Biochemist: How does an antibody grip a surface made largely of loops and crowded with both positive and negative charges? That is the problem posed by this site on a PARP-type domain-containing protein from Lachnospiraceae.

The target is: MIELTDKKKKSLLEKYKERHGGCAICPGCKEYIRGSDELADVEYIKTKRGTEVFLHRGCFEKVWR

The starting Fv is: VH: QVQLVQSGAEVKKPGASVKVSCKAFGYTFTFRKMHWVRQAPGQGLEWVGWINLSNGKTNYAQKFQGRVTMTRDTSISTAYMELSRLRSDDTAVYYCARSLPGETYQTIWGQGTMVTVSS VL: DIQMTQSPSSVSASVGDRVTIACRASESVKYDLNWYQQRPGKAPQLLIYAASRLVSGVPSRFSGSGSGTDFTLTINSLQPEDFATYYCQQEDTYPLTFGGGTKLEIK

Modelled complex:
């Protein structure tokens, strides 16, 4: 589990969005992740294969269980 | 089949308060917000604020801070917006809106509640 | 607060026309720009989120573009049901703010 500062999460999210048409979607609730979202409520996961996932903290149980 | 149904129109005098309800039917939420947006007659849209339906946390636009209170009752899937010390320029249709869980991103809006403030 | 300025405030057009509506933010909102359609007497409906992403079920004649401060909504081959008021809205920074609206009228 990677523990990131809010500044680092923001940077990763912005770079991800540039590569993915301006959008990052939480796989749990299917809601896009906004700049106004509280970054403490956003989780970042990078798999061993390099896949990046951003999701809301409350949605983690739906996806990873 | 998710639907937001708001309480009926209200007529109030200046200085009074109004409390608008927004009841969700069907699958109601995970960990998401209910937004409130208003529209004065013939005017554009104005964000009032949101309430997080799971934990009750709120965020209000500064112009409403001190006059608006948003609450929810999760046992009946209902959100509320109360606006106090009403004045004539609070006359507007008030909408609740939220995202829907599902396969794709979608949103729903309530039908709107007209609040008229007149002496 | 981030001001959202829409232009034009109104436009008259004919069925089949191509219409472009502009939205400018007073500071960068990155990609967090939405477009709503509101028909008279109805609640707004989301058309486009994240600047360019169509909501499921929205006709492909609608498209959005831009990032940062300058955004456009384009309607290709205007249909009778498209005569409505259109709002942009940013979701980058609180308070969330809307543009003043663009009323699209039939010529």
């Amino acid at each position: 589990m990677i523990e990131l500062t809010d500044k680092k999460k923001k940077s990763l999210l912005e770079k991800y969005k540039e590569r993915h048409g301006g959008c990052a979607i939480c796989p749990g609730c299917k809601e896009y992740i906004r700049g106004s979202d509280e970054l403490a409520d956003v989780e970042y996961i990078k798999t061993k294969r390099g896949t990046e996932v951003f999701l809301h903290r409350g949605c983690f149980e739906k996806v990873w269980r | 089949q998710v639907q937001l149904v708001q309480s009926g129109a209200e007529v109030k005098k200046p200085g009074a308060s109004v409390k608008v309800s927004c009841k969700a039917f069907g699958y109601t939420f995970t960990f998401r917000k209910m937004h409130w947006v208003r529209q004065a007659p013939g005017q554009g849209l104005e964000w009032v604020g949101w309430i997080n339906l799971s934990n009750g946390k709120t965020n209000y636009a500064q112009k409403f801070q001190g006059r608006v209170t948003m609450t929810r009752d999760t046992s009946i899937s209902t959100a509320y917006m109360e606006l106090s010390r009403l004045r004539s320029d609070d006359t507007a249709v008030y909408y609740c809106a939220r995202s829907l869980p599902g396969e794709t991103y979608q949103t729903i809006w309530g039908q709107g509640t007209m609040v008229t403030v007149s002496s | 607060d981030i001001q959202m300025t829409q232009s034009p405030s109104s436009v008259s057009a004919s069925v089949g026309d191509r219409v472009t509506i502009a939205c400018r933010a007073s500071e960068s909102v990155k990609y967090d720009l939405n477009w709503y359609q509101q028909r008279p007497g109805k609640a707004p409906q989301l058309l486009i989120y994240a600047a360019s992403r169509l909501v499921s079920g929205v006709p492909s004649r609608f498209s959005g573009s831009g990032s940062g401060t300058d955004f456009t909504l384009t309607i290709n081959s205007l249909q009778p049901e498209d005569f409505a008021t259109y709002y942009c809205q940013q979701e980058d920074t609180y308070p969330l703010t809307f543009g003043g609206g663009t009323k699209l009228e039939i010529k």

Structural biologist: It has to replace the water around those charges with suitable partners. Every structure here is predicted, and every binding outcome is computed from those models rather than measured. Numbering is sequential along each chain. Binder residues carry VH or VL, and all others belong to the target.

Biochemist: Take VH threonine 30 to glutamine, VH glycine 102 to proline and VL serine 52 to glycine.

Structural biologist: That ranks worse than the parent, meaning the best design so far. VH Gly102 grazes Cys29 and Lys30, VL Ser52 grazes Gly21, and VH Thr30 has no steady partner. The variant cannot be placed reliably, so contacts don't identify the cause.

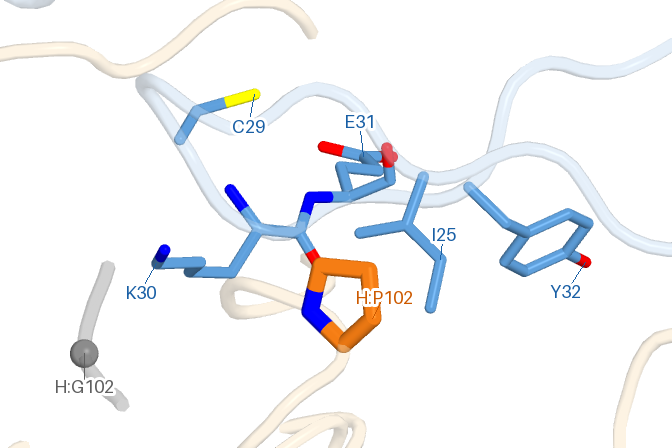
VH glycine 102 to proline, overlaid on the parent's pose near Cys29 and Lys30, with the old side chain gray, the new orange and target residues blue. The close-ups each come from a single predicted structure, whose polar contacts are dashed; a bond that most other predictions lack is treated as absent in the text.

Biochemist: What about VH serine 99 to threonine, VH glycine 102 to tyrosine and VL asparagine 34 to leucine?

Structural biologist: Predicted binding is reduced. In the parent, VH Ser99 hydrogen-bonds to Glu31 and VL Asn34 to Tyr32. Leucine cannot make that bond, and tyrosine may crowd the glycine's spot, but without a dependable pose these are guesses.

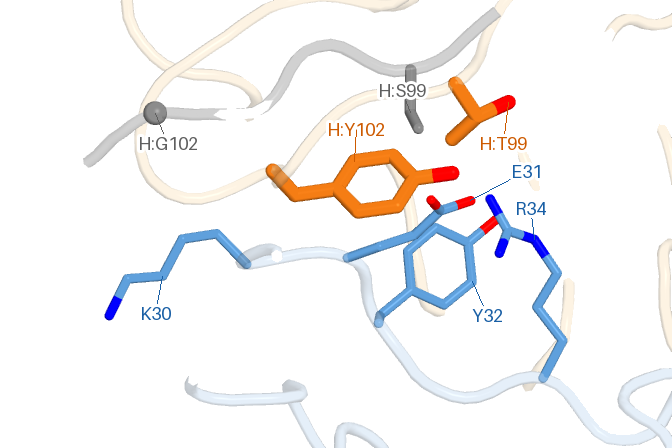
VH glycine 102 to tyrosine and VH serine 99 to threonine, overlaid on the parent's pose near Glu31 and Tyr32.

Biochemist: And VL arginine 53 to histidine?

Structural biologist: It ranks better and becomes the parent. Arginine hydrogen-bonds to the His20 backbone and rests on Cys23, while histidine lies against Gly21 and Cys23. The contacts don't clearly explain the gain.

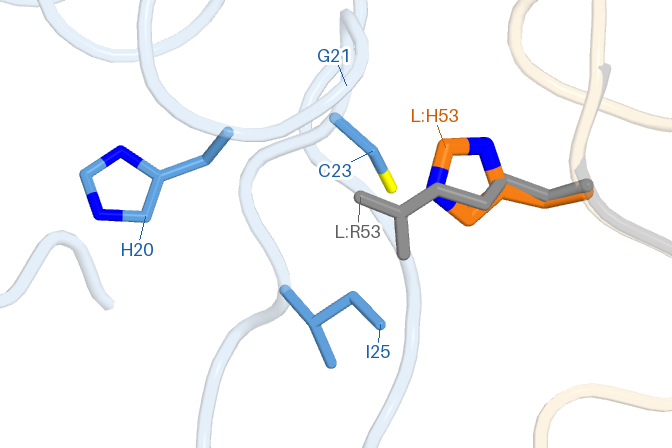
VL arginine 53 to histidine beside His20, Gly21 and Cys23.

Biochemist: The next step combines VH lysine 33 to tyrosine, VH tyrosine 105 to histidine and VL aspartate 92 to tyrosine.

Structural biologist: Predicted binding is improved, and all three carry forward. Where lysine only brushes Asp37, VH Tyr33 packs against it and hydrogen-bonds to Asp41 and the Glu38 backbone. VL Tyr92 trades a backbone bond with Ser36 for packing and hydrogen bonds at Lys10 and Glu14. VH His105 stays against Glu31 and Tyr32, bonding to Glu31 instead of Arg34. The pose shifts too, so this step cannot credit any one swap.

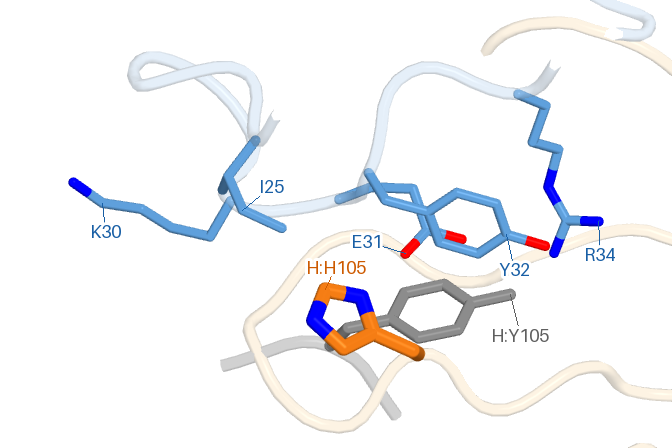
VH tyrosine 105 to histidine beside Glu31, Tyr32 and Arg34.

Biochemist: How about VH arginine 32 to serine, VH glycine 102 to glutamate and VL glutamate 91 to alanine?

Structural biologist: That is expected to be a far weaker binder, and no reliable pose emerges. The swaps remove the salt bridges from VH Arg32 to Asp37 and from VL Glu91 to Arg34, and may disturb the backbone bond between VH Gly102 and Cys29. Any of these could contribute.

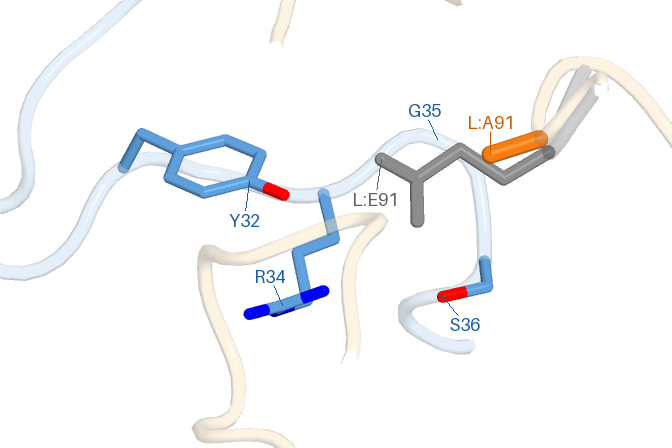
VL glutamate 91 to alanine, overlaid on the parent's pose near Tyr32, Arg34 and Ser36.

Biochemist: What does VL threonine 93 to serine do?

Structural biologist: Predicted binding is essentially unchanged, so the parent stays. Neither residue holds a steady contact with the target.

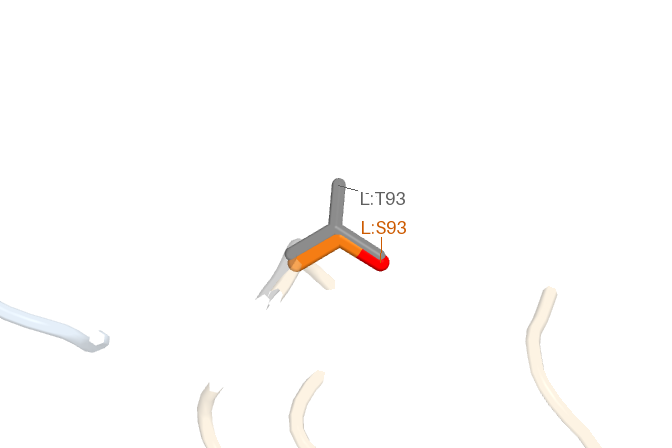
VL threonine 93 to serine, with no target residue close enough to draw.

Biochemist: Then VH serine 99 to threonine, VL tyrosine 92 to aspartate and VL leucine 96 to tyrosine?

Structural biologist: This ranks far worse. VH Thr99 packs against Glu31 and VL Tyr96 adds a hydrogen bond to Ser36, but VL Asp92 lets go of Lys10 and Glu14, and VH Tyr33 loses Asp37 and Asp41. Those losses probably outweigh the additions.

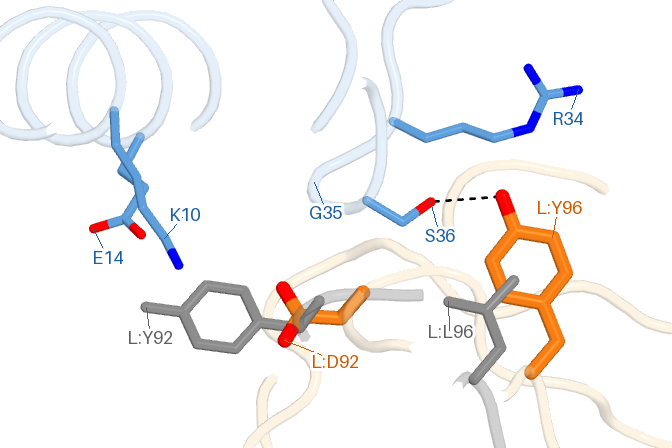
VL tyrosine 92 to aspartate and VL leucine 96 to tyrosine, with Lys10, Glu14 and Ser36.

Biochemist: What happens with VL glutamate 91 to aspartate?

Structural biologist: Predicted binding is reduced. The shorter acid keeps the Arg34 salt bridge but loses the side-chain hydrogen bonds to Tyr32 and Ser36. In this parent, reach seems to matter as well as charge.

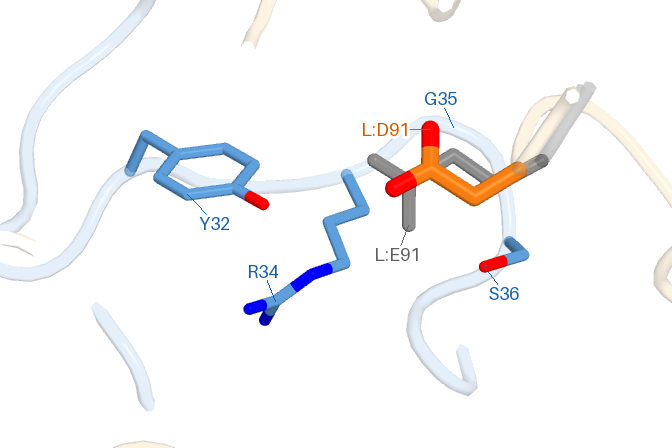
VL glutamate 91 to aspartate beside Tyr32, Arg34 and Ser36.

Biochemist: Suppose that swap comes with VH tyrosine 33 to glutamate and VL tyrosine 92 to aspartate.

Structural biologist: The combination ranks worse. VH Glu33 forms a salt bridge with Arg34, while VL Asp91 lacks one. Both tyrosines' contacts disappear, and extra acids may be unwelcome near so many target carboxylates.

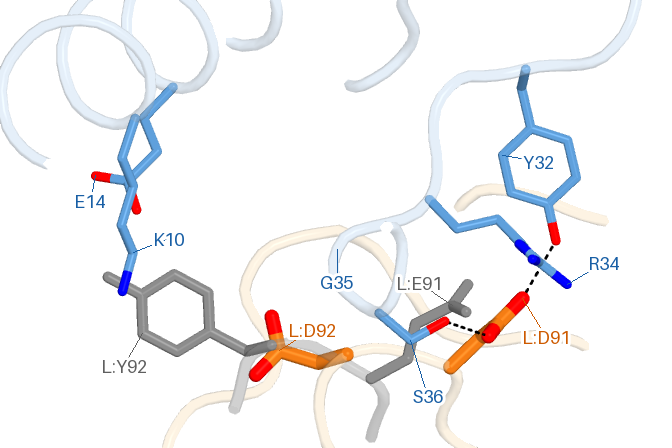
VL glutamate 91 to aspartate and VL tyrosine 92 to aspartate, with Lys10, Glu14 and Arg34.

Biochemist: And VH tyrosine 33 to lysine alone?

Structural biologist: It is expected to be a weaker binder. Lysine might seem a natural match for Asp37, Glu38 and Asp41, yet it engages none of them steadily. This isolates the tyrosine's value, which probably comes from a rigid ring that packs while positioning a hydrogen-bonding group.

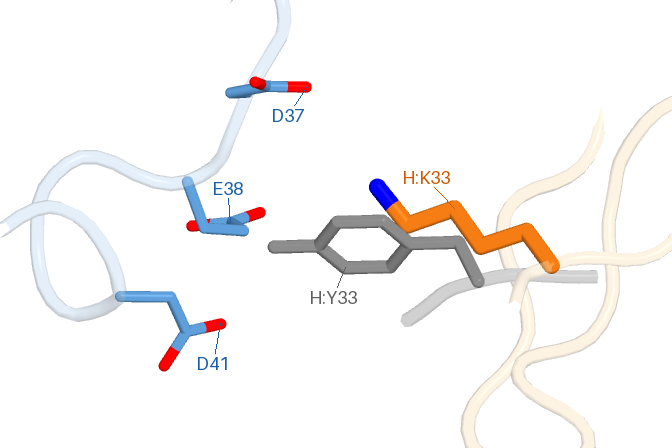
VH tyrosine 33 to lysine beside Asp37, Glu38 and Asp41.

Biochemist: What about returning VL histidine 53 to arginine?

Structural biologist: It ranks about the same, and histidine stays. Both bond to the Gly21 backbone and touch Cys23, with arginine also reaching the His20 backbone. Histidine's earlier advantage apparently depends on the surrounding design.

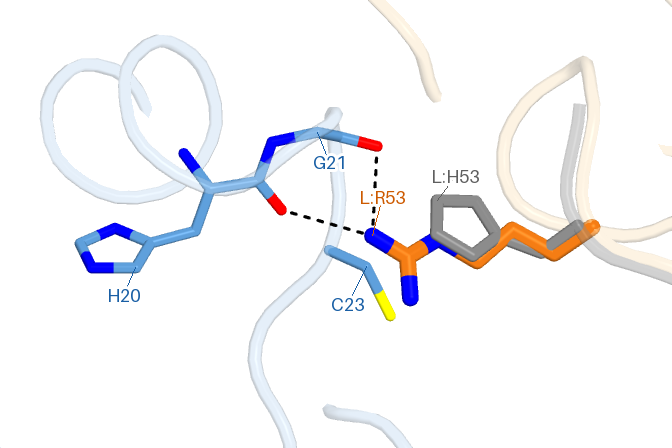
VL histidine 53 to arginine beside His20, Gly21 and Cys23.

Biochemist: Next come VH glutamine 106 to glutamate, VL glutamate 91 to aspartate and VL tyrosine 94 to asparagine.

Structural biologist: Predicted binding is improved, making this the parent. VL Asp91 keeps the Arg34 bridge and adds a backbone bond with Gly35. VL Asn94 gives up packing on Ser36 but still bonds to its backbone, and VH 106 has no steady contact either way. VH Tyr33 and VH Asn52 move their hydrogen bonds from Asp41 to Glu38. Since the aspartate alone ranks worse, its companions appear to matter, though their shares are unknown.

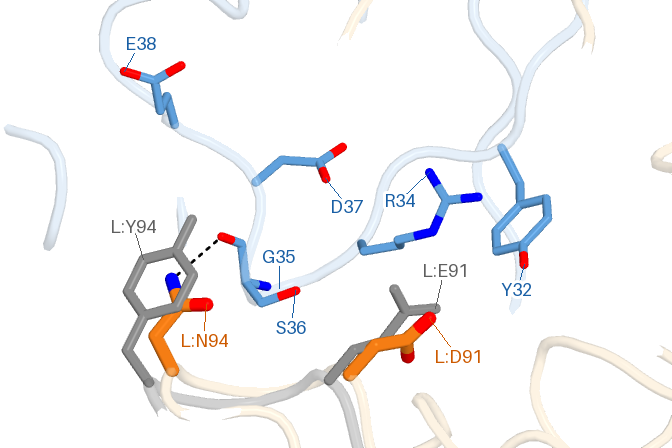
VL glutamate 91 to aspartate and VL tyrosine 94 to asparagine, with Arg34, Gly35 and Ser36.

Biochemist: Now VH tyrosine 33 to lysine, VH histidine 105 to tyrosine and VL tyrosine 92 to aspartate?

Structural biologist: Restoring those starting residues ranks worse. VH Lys33 makes a salt bridge with Asp37 and VH Tyr105 lies against Glu31 and Tyr32. That apparently cannot replace the tyrosine contacts lost at Glu38, Lys10 and Glu14.

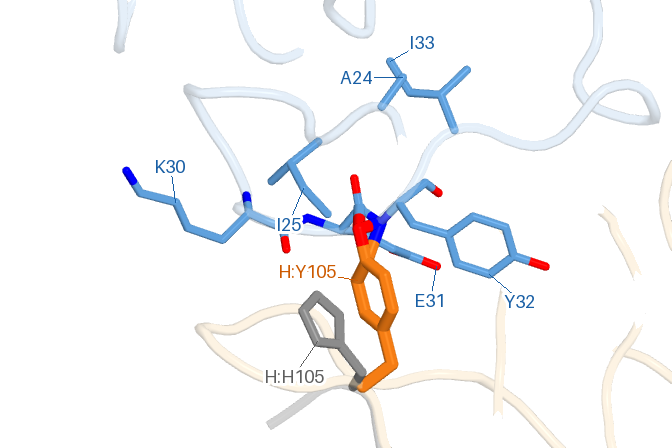
VH histidine 105 to tyrosine beside Glu31 and Tyr32.

Biochemist: How does VH serine 99 to lysine fare?

Structural biologist: Predicted binding is about level, so serine stays. Lysine exchanges the Glu31 hydrogen bond for packing against Glu31 and Tyr32, without forming a salt bridge. It looks like an even trade.

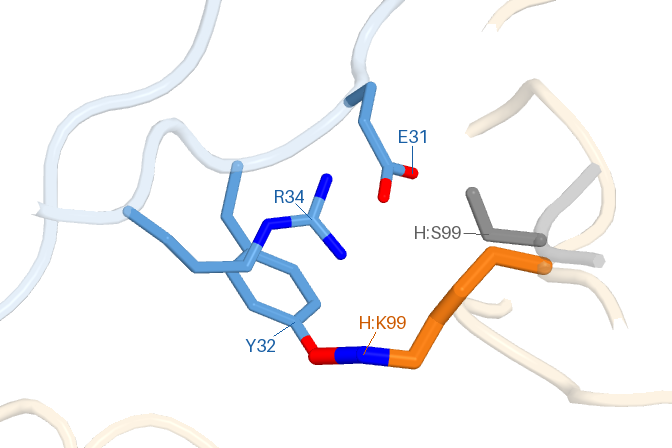
VH serine 99 to lysine beside Glu31, Tyr32 and Arg34.

Biochemist: And VH tyrosine 33 to asparagine, VL aspartate 91 to serine and VL leucine 96 to proline?

Structural biologist: Predicted binding is sharply reduced. VH Asn33 loses hold of Glu38, VL Ser91 keeps the backbone bonds but cannot form the Arg34 salt bridge, and VL Pro96 drops a faint touch on Ser36. Weakening two anchors together is a plausible cause, though proline may also distort the loop.

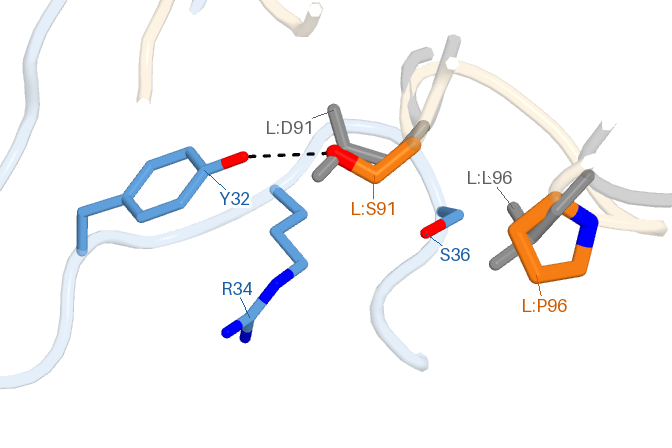
VL aspartate 91 to serine and VL leucine 96 to proline, with Tyr32, Arg34 and Ser36.

Biochemist: What about VL serine 52 to phenylalanine?

Structural biologist: The ranking hardly moves, and serine stays. The ring rests on Gly21, which serine only skims, but that added contact brings no evident benefit.

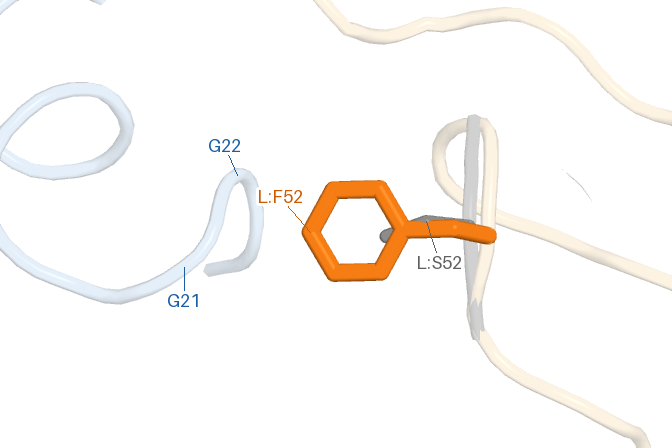
VL serine 52 to phenylalanine beside Gly21 and Gly22.

Biochemist: Which design comes out best overall?

Structural biologist: The one carrying VH Tyr33, His105 and Glu106 with VL His53, Asp91, Tyr92 and Asn94. It ranks far better than the start, and its interface is predicted with confidence.

Its sequence is: VH: QVQLVQSGAEVKKPGASVKVSCKAFGYTFTFRYMHWVRQAPGQGLEWVGWINLSNGKTNYAQKFQGRVTMTRDTSISTAYMELSRLRSDDTAVYYCARSLPGETHETIWGQGTMVTVSS VL: DIQMTQSPSSVSASVGDRVTIACRASESVKYDLNWYQQRPGKAPQLLIYAASHLVSGVPSRFSGSGSGTDFTLTINSLQPEDFATYYCQQDYTNPLTFGGGTKLEIK

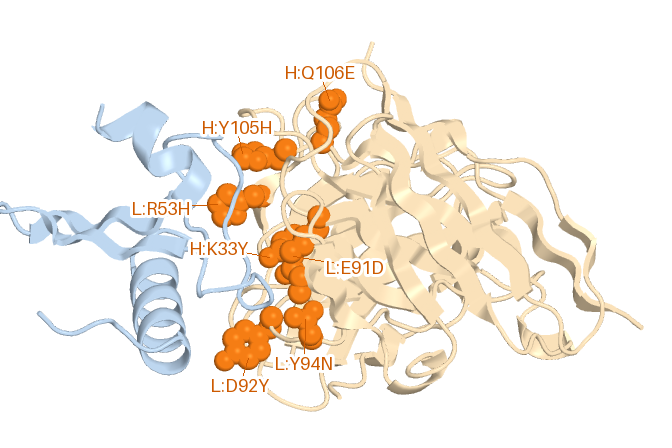
The whole final complex, with the target pale blue, the binder pale orange and side chains that differ from the start as orange spheres.

Biochemist: So what does this target want from a binder?

Structural biologist: The predictions favor tyrosine at VH 33 against the acidic loop around Glu38, a preference that a single swap supports. From combined swaps, they also favor tyrosine at VL 92 against helical Lys10 and Glu14, and an acid at VL 91 facing Arg34, whose best length depends on the other residues. Around these, the model pairs VL Asp32 with Lys17 and VH Lys57 with Glu38, while VH His105 rests on Tyr32 and backbone bonds hold Cys29, Gly35 and Ser36.

They disfavor trading those two tyrosines for charged residues, even where the charge looks complementary. Removing the VL 91 acid or replacing VH Gly102 or VL Leu96 also looks risky, though each appears only alongside other swaps. VL 52, VL 93 and VH 99 tolerate the single swaps tried, with no predicted gain.